Client: The target is large ribosomal subunit protein mL53 from Trichinella: MPLLWQRIRSGVRWHPNEQAAKAAAAMTLKSVKSICVRFDPFSAGNRSIREFLNVAMSDRCIQTNMNCRVTTEIKNDRSKPTLEVQFENGLNLICNSFNMSLLDLLRVFNKYSTSVQMQSKK

The starting nanobody is: QLQLVESGGGLVQAGGSMRLSCAASGFIYTHLIGWHRQAPGKQRELVAKIGYYMTIYDDSVKGRFTISRDNTKNTVYLQMNSLKVEDTAVYYCAALEYAAGAGMQYWGQGTQVTVSS

Predicted structure:
Amino acid sequence: MPLLWQRIRSGVRWHPNEQAAKAAAAMTLKSVKSICVRFDPFSAGNRSIREFLNVAMSDRCIQTNMNCRVTTEIKNDRSKPTLEVQFENGLNLICNSFNMSLLDLLRVFNKYSTSVQMQSKK
Amino acid sequence: QLQLVESGGGLVQAGGSMRLSCAASGFIYTHLIGWHRQAPGKQRELVAKIGYYMTIYDDSVKGRFTISRDNTKNTVYLQMNSLKVEDTAVYYCAALEYAAGAGMQYWGQGTQVTVSS
């Protein structure tokens, strides 16, 4: 239990989902050609990729690039969930999201999205 | 200091296959490791990278090249299929280590890949 408050850091600093919310708010599709999300809805470990898909398909994100194609492939073979992102600079990011949190997914996405805006292929 | 040694390069006909290996002198569990290539007169460009949960491919090699790792051997592989003359380059293994908030980058000496038509 937190002590109380240890300094309760105003709660905010002790809420990991605040970091995920900030990362989600920073998400943009401006540098993205396409996103493909693959998962088996009846298999474990697909929560984070479903949450990522929800952020990517939000009205705010869609409005950042109406030309970005977002697709979902529903699997029935217990395969591990996969995020694939094709960026405008020709990089293709592929994440095995089974052991990645929403925050992990957003951070990796935002890192490479920012790299494309700065015209870097690192 | 992490040292990287590439092997597996050489001459191959267009349409052929080749596998490059990058053996690391130490543990690479938390590194981003991958391959860059440099053709004559061109800038070095990223080919593929692999982390623990993710891979990156350039469009020019997606679908033809596959990066993988064997943590028990501290080795990263690049399987190159359907090779084209345009793939001719020196291929460098590179690793990025995140420590203290700043990444350190290590490079191998390179291995020549030549694709003939």

Consultant: All structures and effects on binding discussed here are computed, not measured.

Client: Numbering sequentially along each chain, what does Thr55Ala + Tyr98Ile do?

Consultant: It is predicted to be very harmful. Thr55 in CDR2 pairs its backbone with target Ile94, while Tyr98 in CDR3 has no consistent contact. The candidate cannot be placed reliably. Alanine may support strand pairing less well than branched threonine, but neither change is isolated.

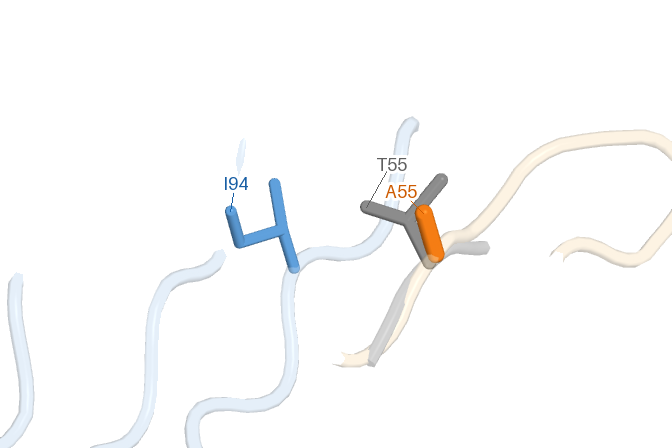
Thr55Ala overlaid on the parent pose near target Ile94, with the old side chain gray, the new orange and the target blue. Throughout, dashed lines are the polar contacts of just the one model drawn; only those that persist from model to model count as bonds in the text.

Client: And Met54Arg + Ile56Asp?

Consultant: Severe harm is predicted, with no dependable binding arrangement. In CDR2, Met54 rests against target Leu93, Cys95 and Tyr112, and Ile56 against target Leu91, Leu93 and Tyr112. Burying charges on this largely hydrophobic patch is probably costly.

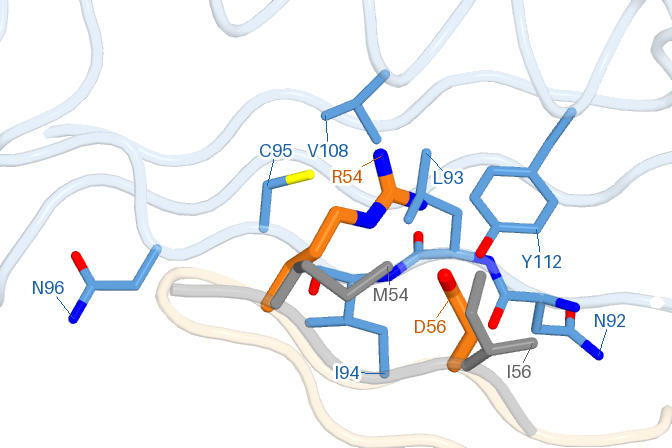
Met54Arg + Ile56Asp overlaid on the parent pose near target Leu93, Cys95 and Tyr112.

Client: What about Leu32Asn + Asp58Glu?

Consultant: This is predicted to be helpful and becomes the parent sequence. Position 32 in CDR1 only grazes target Lys111 and Tyr112 either way. In CDR2, position 58 trades a salt bridge with target Lys121 for packing against target Leu91, perhaps through glutamate's extra methylene. Binder Lys62 loses its hydrogen bond to target Asn92.

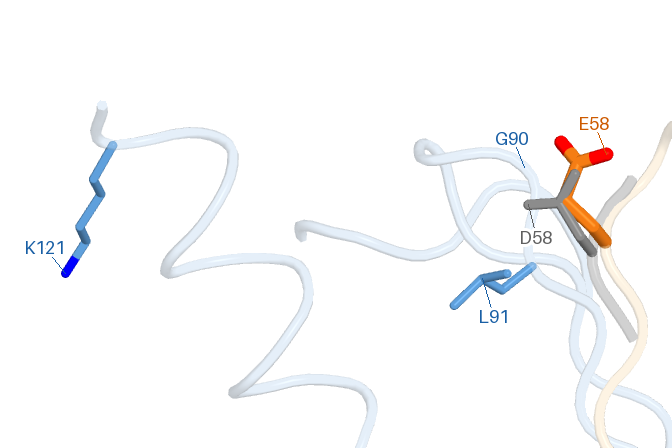
Asp58Glu with target Gly90, Leu91 and Lys121.

Client: How does Tyr53Arg + Thr55Val fare?

Consultant: The pair is predicted to be helpful, and both changes join the parent sequence. Arg53 in CDR2 keeps the backbone pairing with target Asn96 and contact with Met100, gives up target Asn99, and adds a hydrogen bond to the target's Phe98 backbone. Val55 keeps its backbone bond to target Ile94 and now packs against it too. Replacing a hydroxyl with a methyl plausibly suits that nonpolar neighbor.

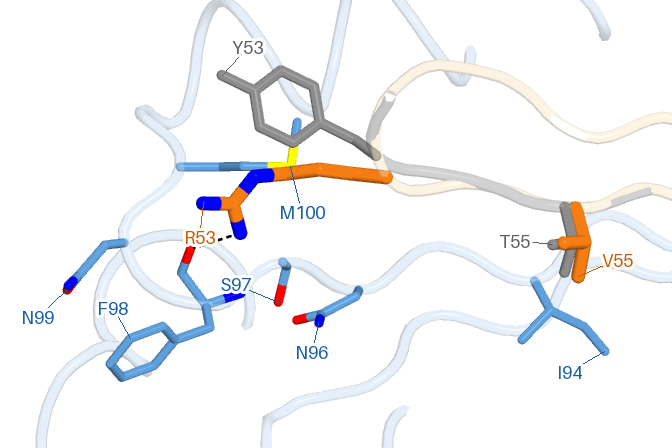
Tyr53Arg + Thr55Val with target Ile94, Asn96, Phe98 and Met100.

Client: What happens with Ile56Val + Gln105Asp?

Consultant: It is predicted to be strongly harmful, which the contacts don't explain. Val56 still meets target Leu91, Leu93 and Tyr112, and position 105 in CDR3 has no stable contact before or after. Either the smaller side chain or the added charge could matter.

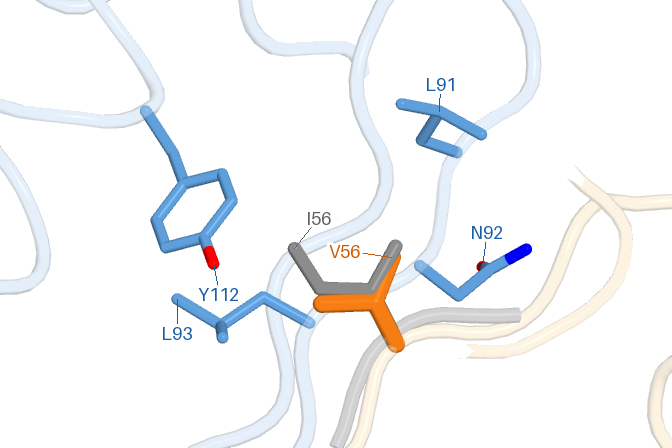
Ile56Val with target Leu91, Leu93 and Tyr112.

Client: And Arg53Val + Tyr57Pro?

Consultant: Very harmful, by prediction, and the placement becomes uncertain. Tyr57 in CDR2 hydrogen-bonds through its backbone to target Asn92 and leans on target Ile94. Proline lacks an amide hydrogen and probably disrupts that pairing, while valine cannot reproduce arginine's bond to target Phe98.

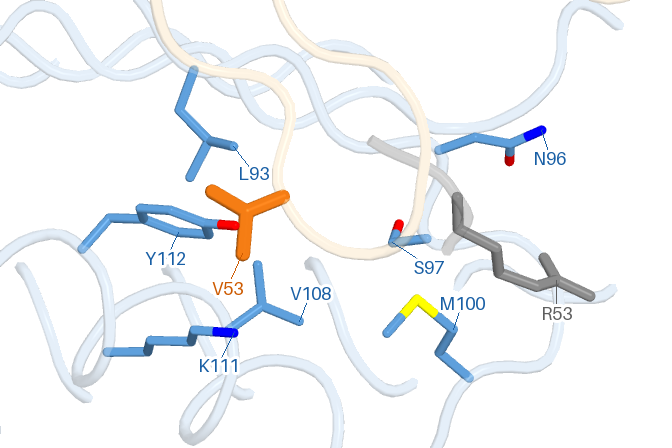
Arg53Val overlaid on the parent pose near target Asn96, Ser97 and Met100.

Client: What of Met54Lys + Ile56Glu?

Consultant: This candidate is predicted to be highly harmful and yields no trustworthy complex. Charges again replace the two nonpolar side chains covering target Leu93 and Tyr112, supporting the idea that this surface prefers hydrophobic partners.

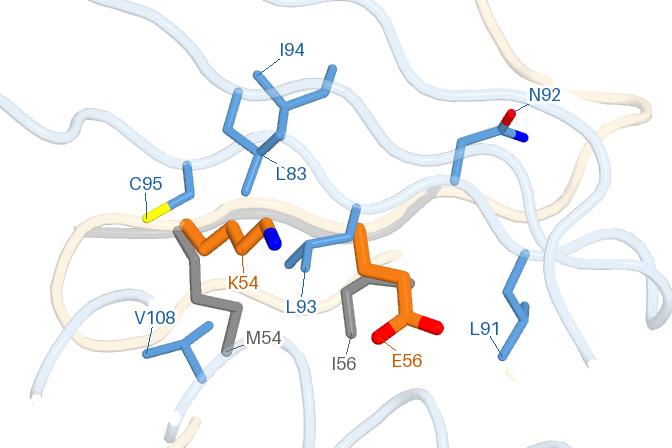
Met54Lys + Ile56Glu overlaid on the parent pose near target Leu91, Leu93 and Cys95.

Client: How about Asn32Leu + Val55Ala?

Consultant: The prediction is very harmful, without a reliable fit. Asn32 only brushes the target, whereas Val55 nestles against target Ile94. Both candidates carrying Ala55 fare badly, suggesting that a branched side chain matters there, although each includes another change.

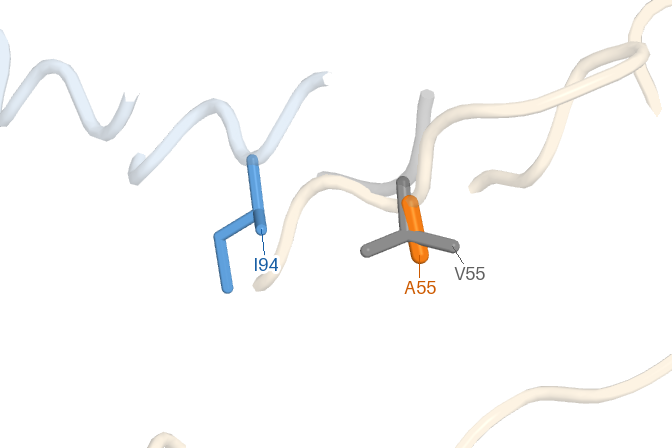
Val55Ala overlaid on the parent pose near target Ile94.

Client: And Asn32Ile + Tyr57Trp?

Consultant: That is predicted to be harmful. Position 32 stays peripheral. Trp57 retains tyrosine's contacts and adds packing on target Asn92, but the binder's framework Lys62 loses both its own packing there and its salt bridge to target Glu84. The larger ring may crowd it out.

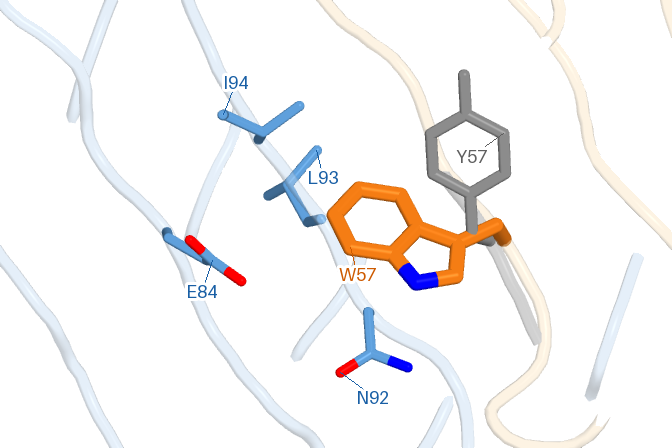
Tyr57Trp with target Glu84, Asn92 and Ile94.

Client: What does Arg53Lys + Tyr57Trp give?

Consultant: A large harmful effect is predicted. Lys53 preserves arginine's contacts, while Trp57 lies against target Asn92 but loses a hydrogen bond to it. Binder Leu46, Val55 and Lys62 stop packing on target Leu91, Ile94 and Asn92, respectively. Tryptophan may again be unsettling its neighbors, though lysine could contribute.

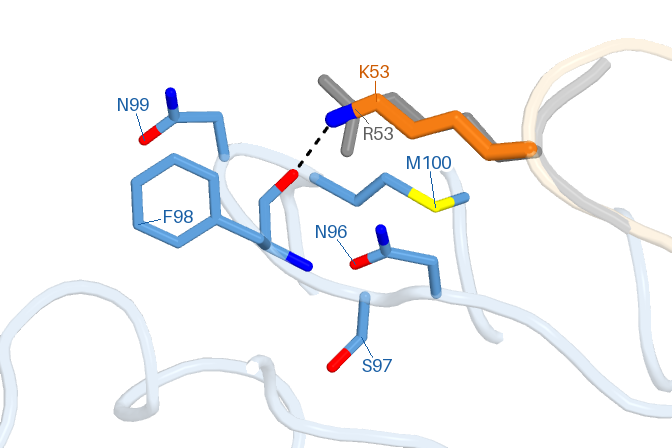
Arg53Lys with target Asn96, Phe98 and Met100.

Client: And Arg53Asn + Ile56Tyr?

Consultant: It is predicted to be severely harmful, leaving no credible pose to inspect. Tyrosine may be too bulky for isoleucine's place among target Leu91, Leu93 and Tyr112, and asparagine may not reach target Phe98 as arginine does.

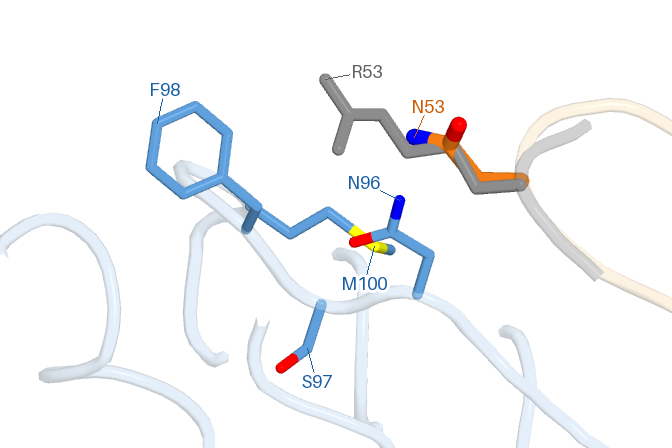
Arg53Asn overlaid on the parent pose near target Asn96, Phe98 and Met100.

Client: How does Tyr57Thr + Glu58Asp compare?

Consultant: These changes are predicted to be very harmful, and the binding geometry is unresolved. Both shorten side chains, possibly sacrificing the packing of Tyr57 on target Ile94 and of Glu58 on target Leu91.

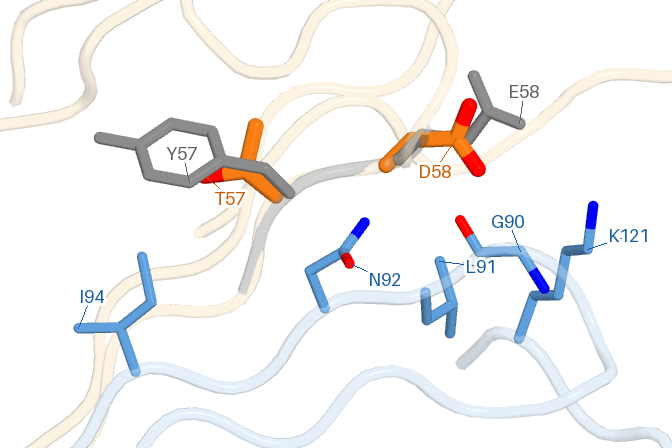
Tyr57Thr + Glu58Asp overlaid on the parent pose near target Leu91, Asn92 and Ile94.

Client: What about Lys49Asp + Met54Trp?

Consultant: Harmful, according to the prediction. Position 49 in CDR2 switches its hydrogen bond from the target's Lys122 backbone to its Tyr112. Trp54 keeps target Leu93 and Cys95 but exchanges target Tyr112 for Met100 and Val108, and binder Arg53 loses its bond to target Phe98. Either the charge reversal or the bulk could be responsible.

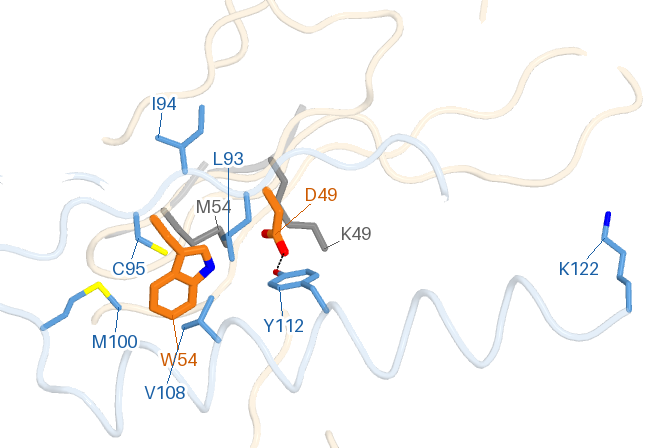
Lys49Asp + Met54Trp with target Met100, Val108, Tyr112 and Lys122.

Client: And Arg53Asn + Met54Phe?

Consultant: This is predicted to be harmless, about level with the parent sequence, which stays. Asn53 holds on to target Asn96 and Met100 but loses the bond to target Phe98. Phe54 keeps methionine's partners and adds target Val108, so extra hydrophobic contact may offset that loss.

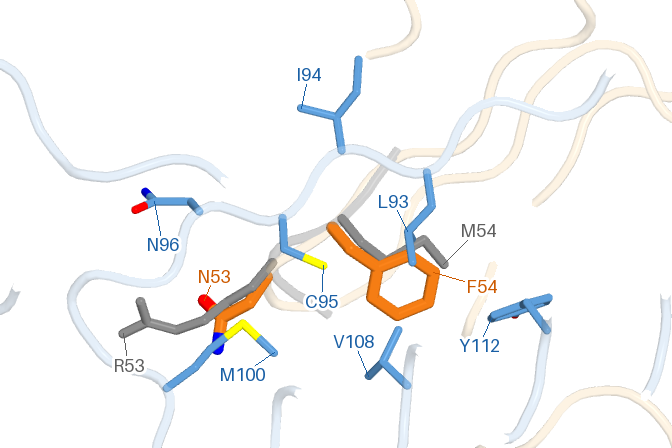
Arg53Asn + Met54Phe with target Leu93, Asn96, Val108 and Tyr112.

Client: What comes of Arg53Lys + Glu58Asp?

Consultant: The pair is predicted to be strongly harmful, despite conserving both charges. Lys53 keeps target Asn96 and Met100 but here misses target Phe98, and Asp58 only skims target Gly90, Leu91 and Asn92. Reach and shape seem to matter beyond charge.

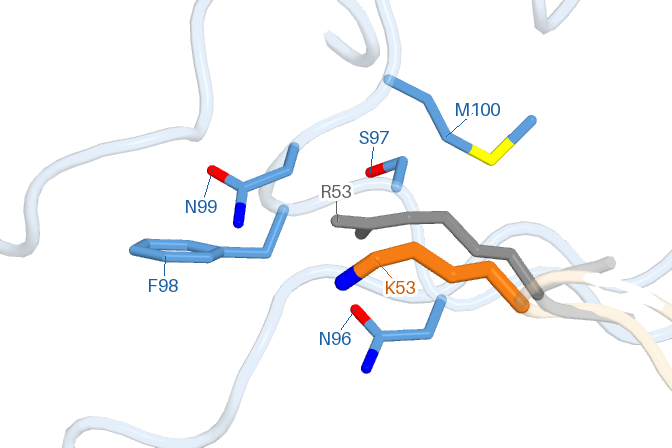
Arg53Lys with target Asn96, Phe98 and Met100.

Client: And Arg53Tyr + Glu58Ser?

Consultant: It is predicted to be harmful. Tyr53 retains target Asn96 and Met100 without bonding to target Phe98, and Ser58 appears too short to pack against target Leu91 as glutamate does.

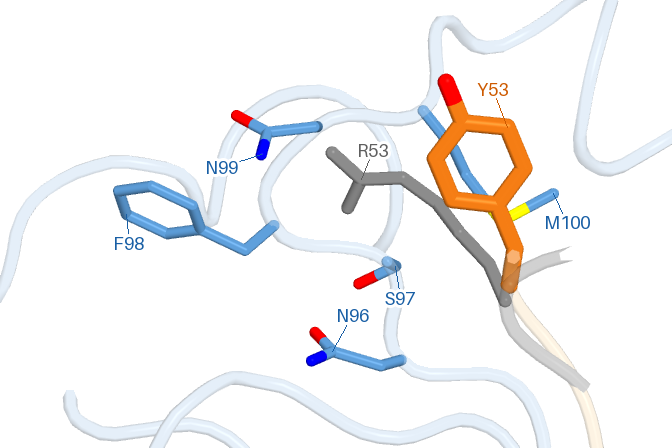
Arg53Tyr with target Asn96, Phe98 and Met100.

Client: Which candidate ranks highest overall?

Consultant: The one carrying Leu32Asn + Tyr53Arg + Thr55Val + Asp58Glu, predicted to bind far better than the start, with a confidently modelled interface: QLQLVESGGGLVQAGGSMRLSCAASGFIYTHNIGWHRQAPGKQRELVAKIGYRMVIYEDSVKGRFTISRDNTKNTVYLQMNSLKVEDTAVYYCAALEYAAGAGMQYWGQGTQVTVSS

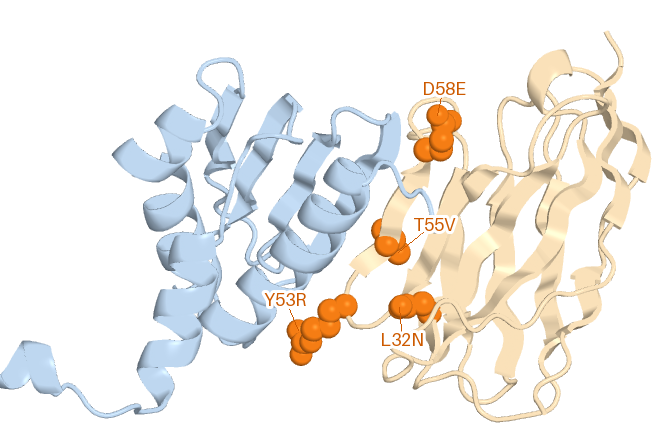
The final complex, with the target pale blue, the binder pale orange and side chains differing from the start as orange spheres.

Client: What does this target want from a binder?

Consultant: The predictions favor a CDR2 that runs alongside a target strand, with binder positions 53, 55 and 57 pairing backbones with target Asn96, Ile94 and Asn92. Between them, they favor methionine or perhaps phenylalanine at 54 and isoleucine at 56, covering the hydrophobic patch around target Leu93 and Tyr112.

They also favor arginine at 53 to reach the target's Phe98 backbone, valine at 55 and tyrosine at 57 against target Ile94, and glutamate at 58 against target Leu91. Around this core, binder Leu46, Lys49, Asp59 and Lys62 engage target Leu91, Lys122, Gly90 and Glu84, respectively.

They disfavor charges at 54 and 56, alanine at 55, a smaller or bulkier residue at 56, proline, threonine or tryptophan at 57, and short side chains at 58. Because the changes come in pairs, each single-position preference remains an inference.